Fitting a nanobody to the β-strand surface of a fungal protein

An exposed set of β-strands poses a mixed chemical problem for a binder. Hydrophobic side chains lie beside small polar ones, so a partner must cover the former while replacing the hydrogen bonds to water that the latter give up. The site considered here was largely such a surface, on an NADH:ubiquinone oxidoreductase intermediate-associated protein 30 domain-containing protein from Sordariomycetes.

Target sequence: MYSTDLVFRLWDPALWIASDDTVRGGRSFSNLTIAPDTATFSGFLDKDSLGGAGFASQRTKGSLDWDLAEWDGLLLSVALSDGKLYTLTVKDVLPENDTDSSLLYERNFTLPAGAGEGVKLSWSGFVPTLRGRTQPDAKPLDTSSIKRLSIMMRSYFGEQEGLFNLTLNSIGAFRSPGTGYA

Starting nanobody (VHH): QVQLVESGGGLVQAGGSLRLSCAASESISSFSIMGWFRQAPGPEREFVATIMLDDGRTYYRNSVKGRFTISRDNAKNTVYLQMNNMKPEDTAVYYCAAVPRIPTSSTTVAIYWGQGTQVTVSS

Computed backbone of the complex, before any changes:
């Protein structure tokens, strides 16, 4: 099968900022360690903080202004997984104040521990949420206007905690070649 | 091939103290985070303490805060867990863990774990 893939230029430390639960009084933390051809999302998730609602995340700064309307979803190339559950999130509208909660679209993924593989995350698998709650009546994600990308590790009410380590080769977009569509 | 070897476990009376050691087979400067976890009978390892090796920040499970102290000795490539005022609920196998700072292309292990050391606190 042949597919057209797009790889974003994201491995620049200046493009990322931690958005950990310390802003809500938690004790979780994350790092995104950038190397020439990889990024390592690692840190510590404290499930005891915030009544089991702990999280650690890294998000892009500013606004991405990506138009991905011709693409079927995001493509993660994973170099190394610890086997834990991760969440990729996107926003198509940014809040006026970065500390405000706003609608986001999230997609969970996991891989077996060890050497990773490519992970296709179709747009249809992203779930709209606000303040951790599913928003079934939310507008569809506007894939022509992706403004923010984040990767998150969270406790899921104490279902996971502790050290985490996920190494990515790249983040990109995919579309399947096929008769009559993109 | 990173190896982590725990030592210092054993039997202690309630209220007593133990010091666990985790010796690494290479410089601990090659890790970004090290920590201690424990597993009582049951399927889950629980967090006990971590130390950030870049700046020395430490984090503790609430139930051990004030009783346990994580520390390091770079010259000996060793991380310690000093456990004071021990309680029967501290009984578990204690595991050392480490997160590599930069995984290599041949690395298939995201988090290194030791073999564990038994700690038993009698009432």
């Amino acid at each position: 099968m042949y597919s057209t893939d797009l790889v974003f230029r994201l491995w620049d430390p200046a493009l990322w900022i931690a958005s950990d639960d310390t802003v809500r009084g938690g004790r979780s933390f994350s790092n995104l360690t950038i190397a020439p051809d990889t990024a390592t999302f690692s840190g510590f998730l404290d499930k005891d903080s915030l009544g089991g609602a702990g999280f650690a995340s890294q998000r892009t700064k500013g606004s991405l202004d990506w138009d991905l309307a011709e693409w079927d979803g995001l493509l993660l190339s994973v170099a190394l997984s610890d086997g834990k559950l991760y969440t990729l999130t996107v926003k198509d509208v940014l809040p006026e104040n970065d500390t405000d909660s706003s609608l986001l679209y999230e997609r969970n993924f996991t891989l077996p521990a060890g050497a990773g593989e490519g992970v296709k995350l179709s747009w249809s698998g992203f779930v709209p949420t606000l303040r951790g709650r599913t928003q079934p009546d939310a507008k569809p994600l506007d894939t022509s206007s992706i403004k923010r990308l984040s990767i998150m590790m969270r406790s899921y009410f104490g279902e996971q905690e502790g050290l985490f380590n996920l190494t990515l080769n790249s983040i990109g977009a995919f579309r399947s070649p096929g008769t009559g569509y993109a | 091939q990173v190896q982590l070897v725990e030592s210092g476990g054993g039997l202690v009376q309630a209220g007593g103290s133990l010091r666990l050691s985790c010796a690494a087979s290479e410089s601990i400067s090659s890790f970004s985070i090290m920590g201690w976890f424990r597993q009582a009978p049951g399927p889950e390892r629980e967090f006990v303490a971590t130390i950030m090796l870049d700046d020395g920040r430490t984090y503790y499970r609430n139930s051990v805060k004030g009783r346990f102290t994580i520390s390091r000795d770079n010259a000996k490539n060793t991380v310690y867990l000093q456990m004071n005022n021990m309680k029967p609920e501290d009984t578990a196998v204690y595991y050392c863990a480490a997160v590599p700072r930069i995984p290599t292309s041949s690395t298939t292990v995201a988090i290194y774990w030791g073999q564990g050391t038994q700690v038993t606190v009698s009432s």

All structures and binding outcomes were computed predictions, and none was measured experimentally. Residues were numbered sequentially along each chain, without an antibody numbering scheme. Each mutant was made from and compared with the baseline, meaning the best design up to that point.

The first mutant carried T108E in CDR3, which was expected to hurt binding. Thr108 had only grazed the target's Leu80, Gly114 and Ala115, and glutamate kept just the marginal contact with Leu80. Elsewhere, binder Ile33 lost its packing against target Phe29, although these contacts did not show how the two changes were connected. The starting design remained the baseline.

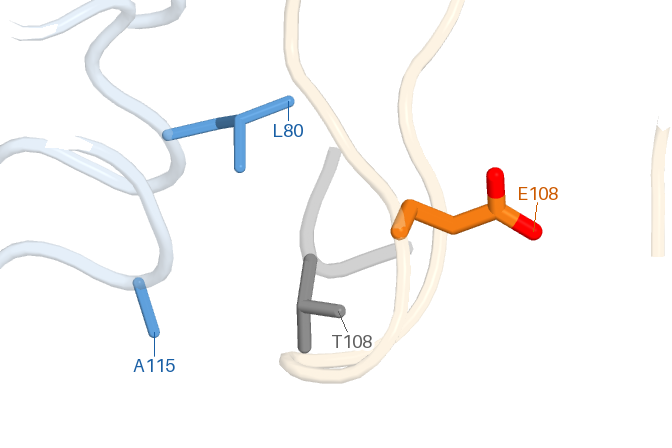
T108E near target Leu80 and Ala115, with the old side chain in gray, the new one in orange and the target's residues in blue. Only one of the repeated predictions is pictured each time, with dashes for its possible hydrogen bonds; the description keeps to bonds found in a majority of the models.

D54G in CDR2, combined with R101A, I102V and A110P in CDR3, was expected to help. Whereas Arg101 had merely brushed target Thr33, Ala101 formed a backbone hydrogen bond to target Thr40. Val102 met target Ala35, where isoleucine had found no lasting partner. Pro110 kept alanine's packing against the target's Leu80, Asp82 and Asn165 and its backbone hydrogen bond to Asn165, and added Ser81. Binder Ser32 also gained a hydrogen bond to target Ser42, while position 54 stayed out of steady contact. CDR3 may have settled more closely onto the strands, but no single mutation could be credited. All four were carried forward.

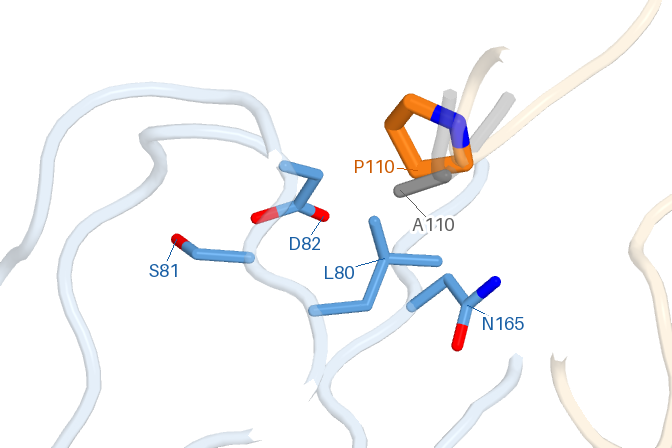
A110P beside target Leu80, Ser81, Asp82 and Asn165.

M52H in CDR2 was expected to hurt greatly. Methionine had rested against the target's Phe29 and Asn31, and histidine scarcely reached either. Its rigid ring was probably unable to follow a surface that the flexible methionine could, and the mutation was dropped.

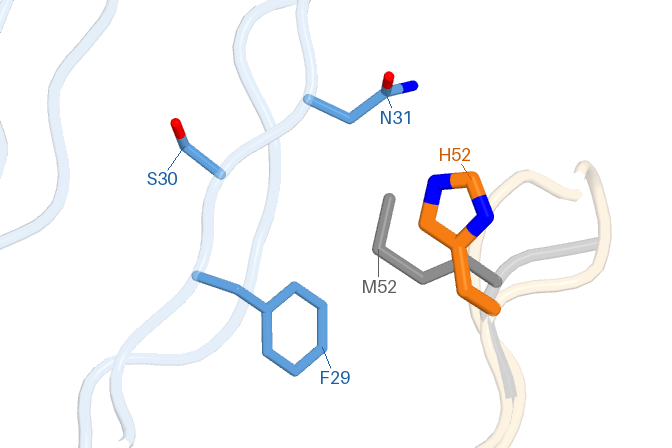
M52H beside target Phe29, Ser30 and Asn31.

A mutant with S32R and I33F in CDR1 and V102R and P103L in CDR3 was expected to hurt binding severely. In the baseline, Ser32 had hydrogen-bonded to target Ser42, Ile33 had covered target Phe29 and Gly43, Val102 had met target Ala35, and Pro103 had lain against target Leu80 and Thr167. The mutant could not be placed reliably on the target and was discarded. Every replacement was larger, so crowding was a plausible cause.

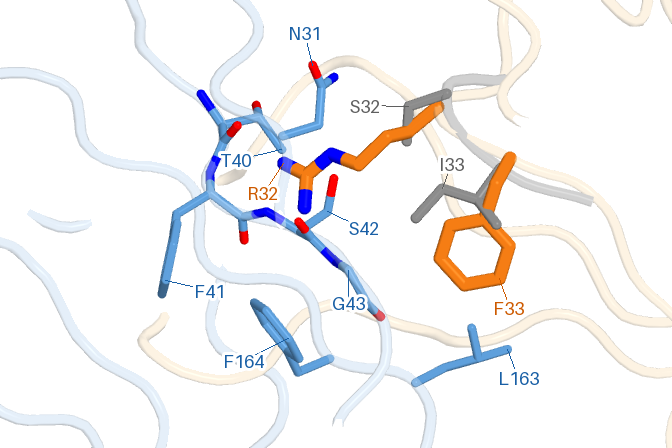
I33F and S32R, laid onto the baseline's pose, with target Asn31, Thr40, Ser42, Gly43 and Leu163.

Together, Y59F, A101L, P103L and P110H were expected to hurt substantially. They removed the hydroxyl from the CDR2 tyrosine beside target Phe29, enlarged the alanine bonded to target Thr40, and replaced both prolines touching target Leu80. No dependable binding arrangement emerged. Losing the prolines may have loosened CDR3, though the individual effects could not be separated, and the baseline stood.

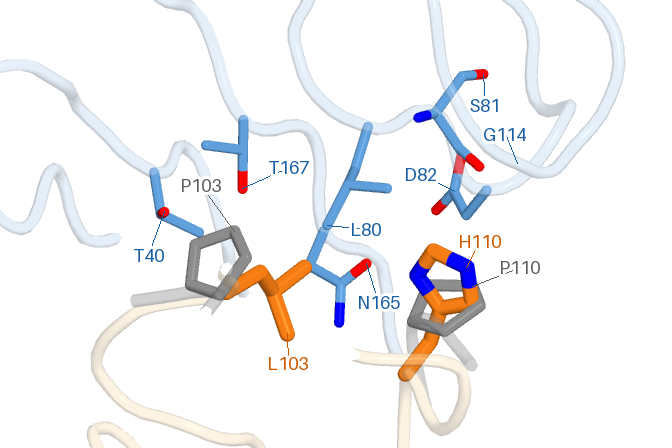
P110H and P103L with target Leu80, Ser81, Asp82, Asn165 and Thr167.

The pairing of Y59S with I111L was expected to hurt considerably. Tyr59 had packed against target Phe29, and Ile111 in CDR3 against target Leu163. Removing a ring at one hydrophobic contact while moving a branch at another may have disturbed both, but the mutant's position on the target was too uncertain to tell. Neither mutation was kept.

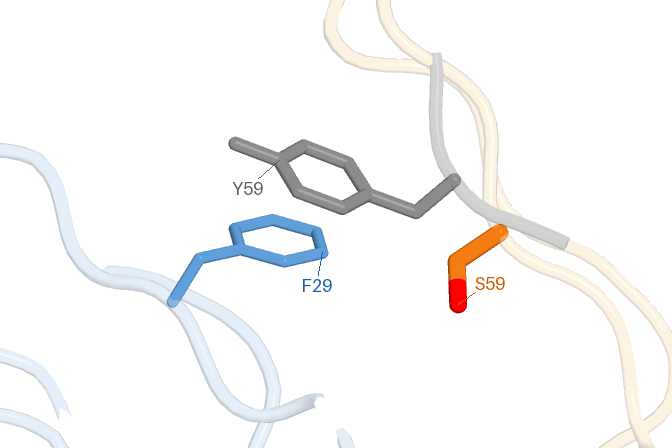
Y59S beside target Phe29.

On its own, A101H was expected to hurt sharply. The backbone hydrogen bond to target Thr40 disappeared, leaving a glancing contact with target Thr33, much as with the original arginine. This suggested that a small side chain let the main chain approach the target, so even a backbone bond could depend on the choice of residue. Alanine was retained.

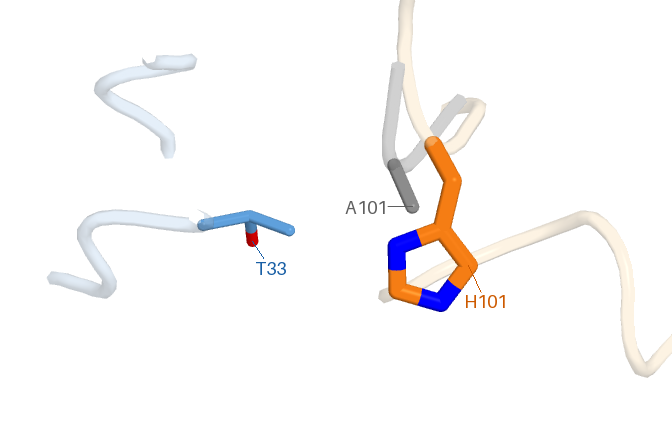
A101H beside target Thr33.

I33G, Y59Q, A101L and I111K, introduced together, were expected to hurt greatly. They stripped away hydrophobic side chains that had met the target's Phe29, Gly43 and Leu163, and again enlarged binder position 101. A lysine beside target Leu163 would also be costly to bury. With no trustworthy model of the complex, these remained possible explanations, and the mutant was set aside.

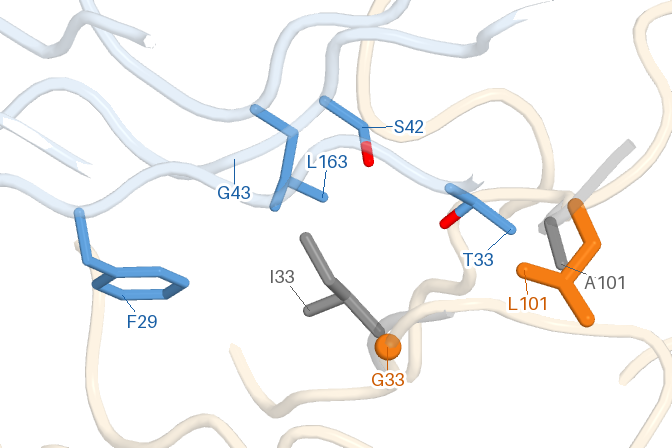
I33G and A101L, laid onto the baseline's pose, with target Phe29, Thr33, Ser42, Gly43 and Leu163.

The single mutation M52N was expected to help greatly. Asparagine preserved the packing against target Phe29 and turned the contact with target Asn31 into a hydrogen bond. Nearby, binder Ser32 gained a backbone hydrogen bond to that same Asn31, Thr50 came against target Phe44, and Tyr59 against target Arg27, although a salt bridge between binder Glu44 and target Lys47 was lost. Since histidine is also polar and had fared poorly, the advantage probably lay in the size and geometry of the short amide. This mutant became the baseline.

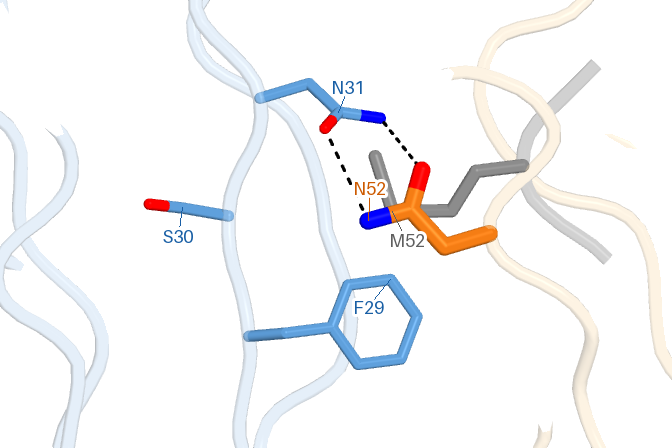
M52N beside target Phe29, Ser30 and Asn31.

I33L in CDR1 was expected to hurt markedly. Isoleucine had touched the target's Phe29, Ser42, Gly43 and Leu163, whereas leucine kept only Phe29 and Gly43, and neighbouring binder Ser32 lost its backbone hydrogen bond to target Asn31. The two side chains are isomers, which pointed to shape: branching at the β-carbon may have supplied bulk close to the backbone, where this surface could use it. Leucine was rejected.

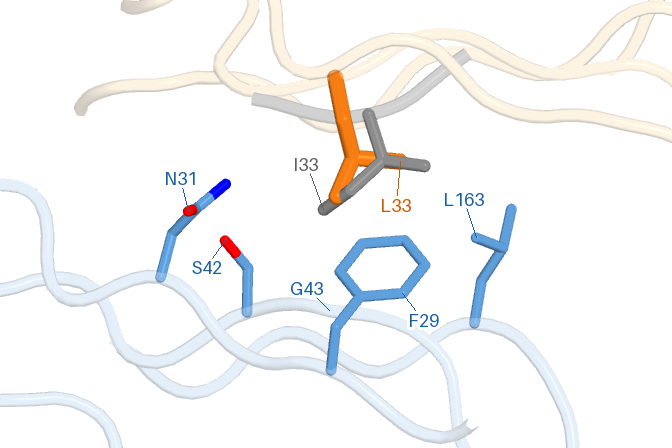
I33L among target Phe29, Asn31, Ser42, Gly43 and Leu163.

V102I, which restored the starting residue, was expected to hurt. Isoleucine kept valine's contact with target Thr33 and added Ala35, while binder Pro103 regained packing against target Leu80. These extra contacts did not explain the poorer result, and valine stayed.

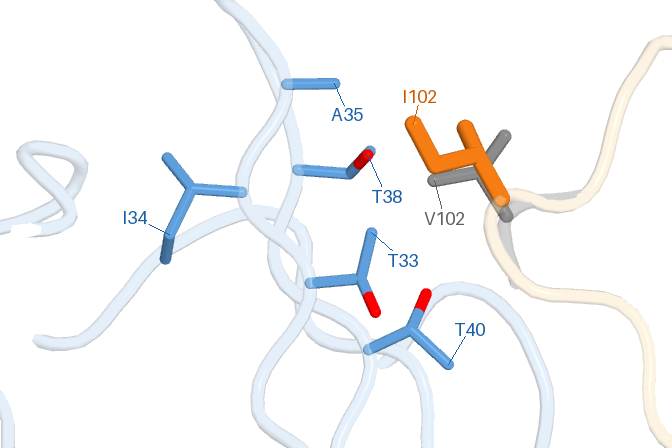
V102I near target Thr33, Ile34, Ala35, Thr38 and Thr40.

The CDR3 mutations P103I and I111V were jointly expected to hurt. Ile103 kept proline's contact with target Thr167 and added Leu80, Val111 still met target Leu163, and binder Val102 shifted from target Thr33 to Ala35. The contacts offered no clear cause, though a less constrained loop or thinner cover over Leu163 could have contributed. The baseline was unchanged.

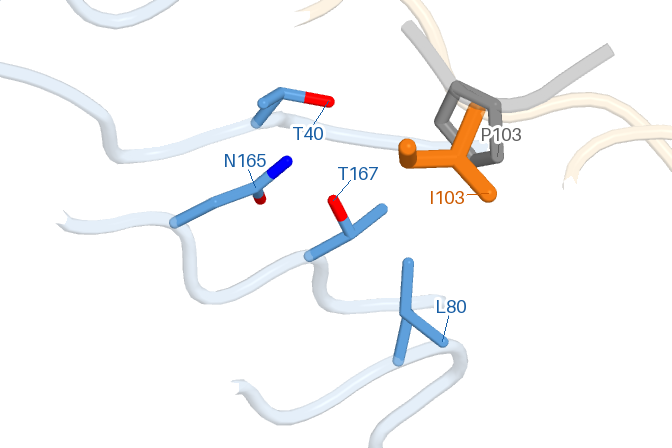
P103I near target Thr40, Leu80, Asn165 and Thr167.

Combining I33V with V109E was expected to help. Valine, β-branched like isoleucine, held the target's Phe29, Gly43 and Leu163 while giving up Ser42, and binder Ser32 gained a further hydrogen bond to target Asn31. Position 109 in CDR3 only skimmed target Leu80, whether as valine or glutamate. The smaller residue at 33 may have given Ser32 room, and a charge may have suited the peripheral position 109, but neither was tested alone. Both entered the baseline.

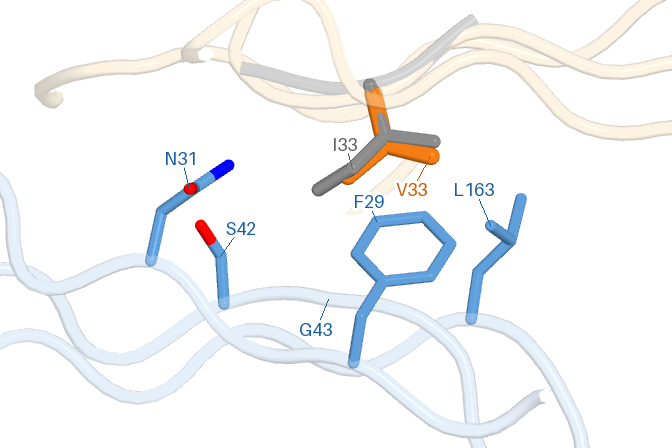
I33V among target Phe29, Asn31, Ser42, Gly43 and Leu163.

T50S and Y59I in CDR2 were expected to leave binding about the same. Ser50 kept target Phe44 but lost Phe29. Ile59 kept target Arg27 and exchanged tyrosine's contacts with Thr22 and Phe29 for Phe44 and Asp46. Binder Arg57 moved against target Phe29, while binder Phe37 left target Phe44. One close pair of like charges, binder Glu44 and target Glu161, gave way to another, binder Lys65 and target Arg27. Gains and losses apparently balanced, and the baseline was retained.

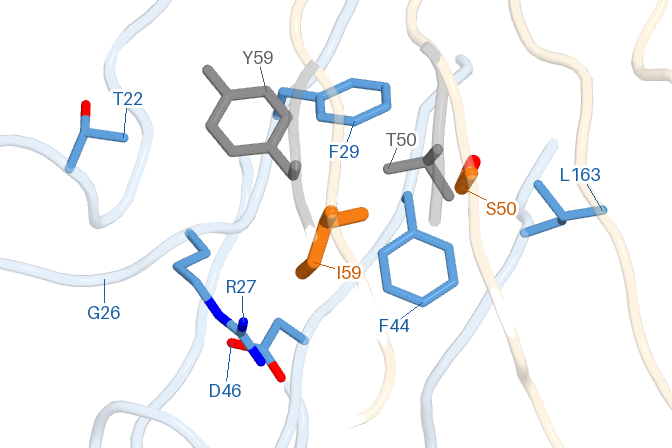
Y59I and T50S with target Thr22, Arg27, Phe29, Phe44 and Asp46.

The combination of S32N, N52Q, P100N and V102L was expected to hurt severely. Asn32 hydrogen-bonded to the target's Thr33 and Ser42 but no longer to Asn31, and Gln52 kept target Phe29 while also losing its bond to Asn31. Asn100 made a backbone hydrogen bond to target Asn165, which proline had hardly touched, and Leu102 added target Ala35 to Thr33. Binder Val33 and Tyr59 lost target Gly43 and Thr22, respectively. The broken bonds around Asn31 plausibly outweighed the additions, although no mutation was isolated. None was kept.

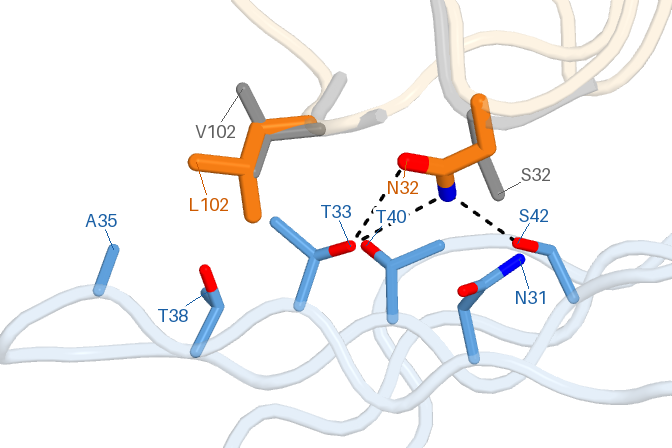
S32N and V102L with target Asn31, Thr33, Ala35, Thr38, Thr40 and Ser42.

The best design overall therefore carried I33V, M52N, D54G, R101A, I102V, V109E and A110P. It was predicted to bind far better than the starting nanobody, and its interface was modelled with confidence.

Final sequence: QVQLVESGGGLVQAGGSLRLSCAASESISSFSVMGWFRQAPGPEREFVATINLGDGRTYYRNSVKGRFTISRDNAKNTVYLQMNNMKPEDTAVYYCAAVPAVPTSSTTEPIYWGQGTQVTVSS

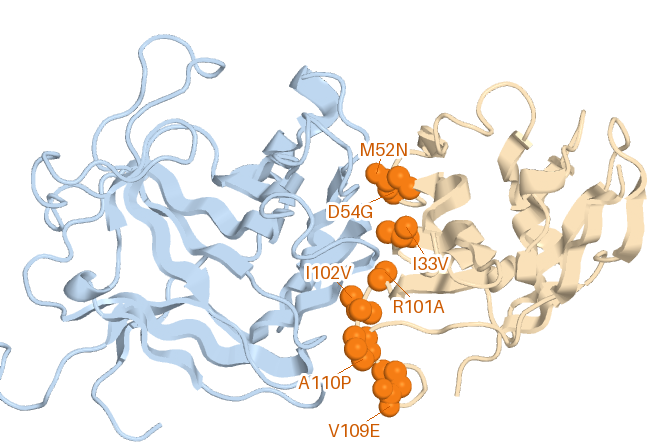
The final complex, with the target in pale blue, the binder in pale orange and the side chains that differ from the start as orange spheres.

Taken together, the predictions favored compact side chains with well-placed polar groups. Binder Ser32 and Asn52 supplied hydrogen bonds to target Asn31, with Ser32 also engaging Ser42. A β-branched hydrophobic residue at binder position 33 covered the target's Phe29, Gly43 and Leu163. Around it, binder Phe37, Phe47, Thr50, Tyr59, Val99 and Ile111 covered the patch formed by the target's Phe29, Phe44 and Leu163, with serine at 50 and isoleucine at 59 tolerated as a pair. Framework Tyr60 and Asn62, which were never varied, hydrogen-bonded to target Arg27. In CDR3, the favored arrangement had a small residue at 101, allowing the backbone bond to target Thr40, valine at 102, and prolines at 103 and 110, although the prolines were tested only alongside other mutations.

The predictions disfavored histidine at binder positions 52 and 101, leucine at 33, isoleucine at 102 and glutamate at 108, as well as combinations that added bulk at several contacts or removed hydrophobic cover. On this surface, they rewarded a close fit and intact hydrogen bonds to target Asn31 more consistently than additional packing from larger side chains.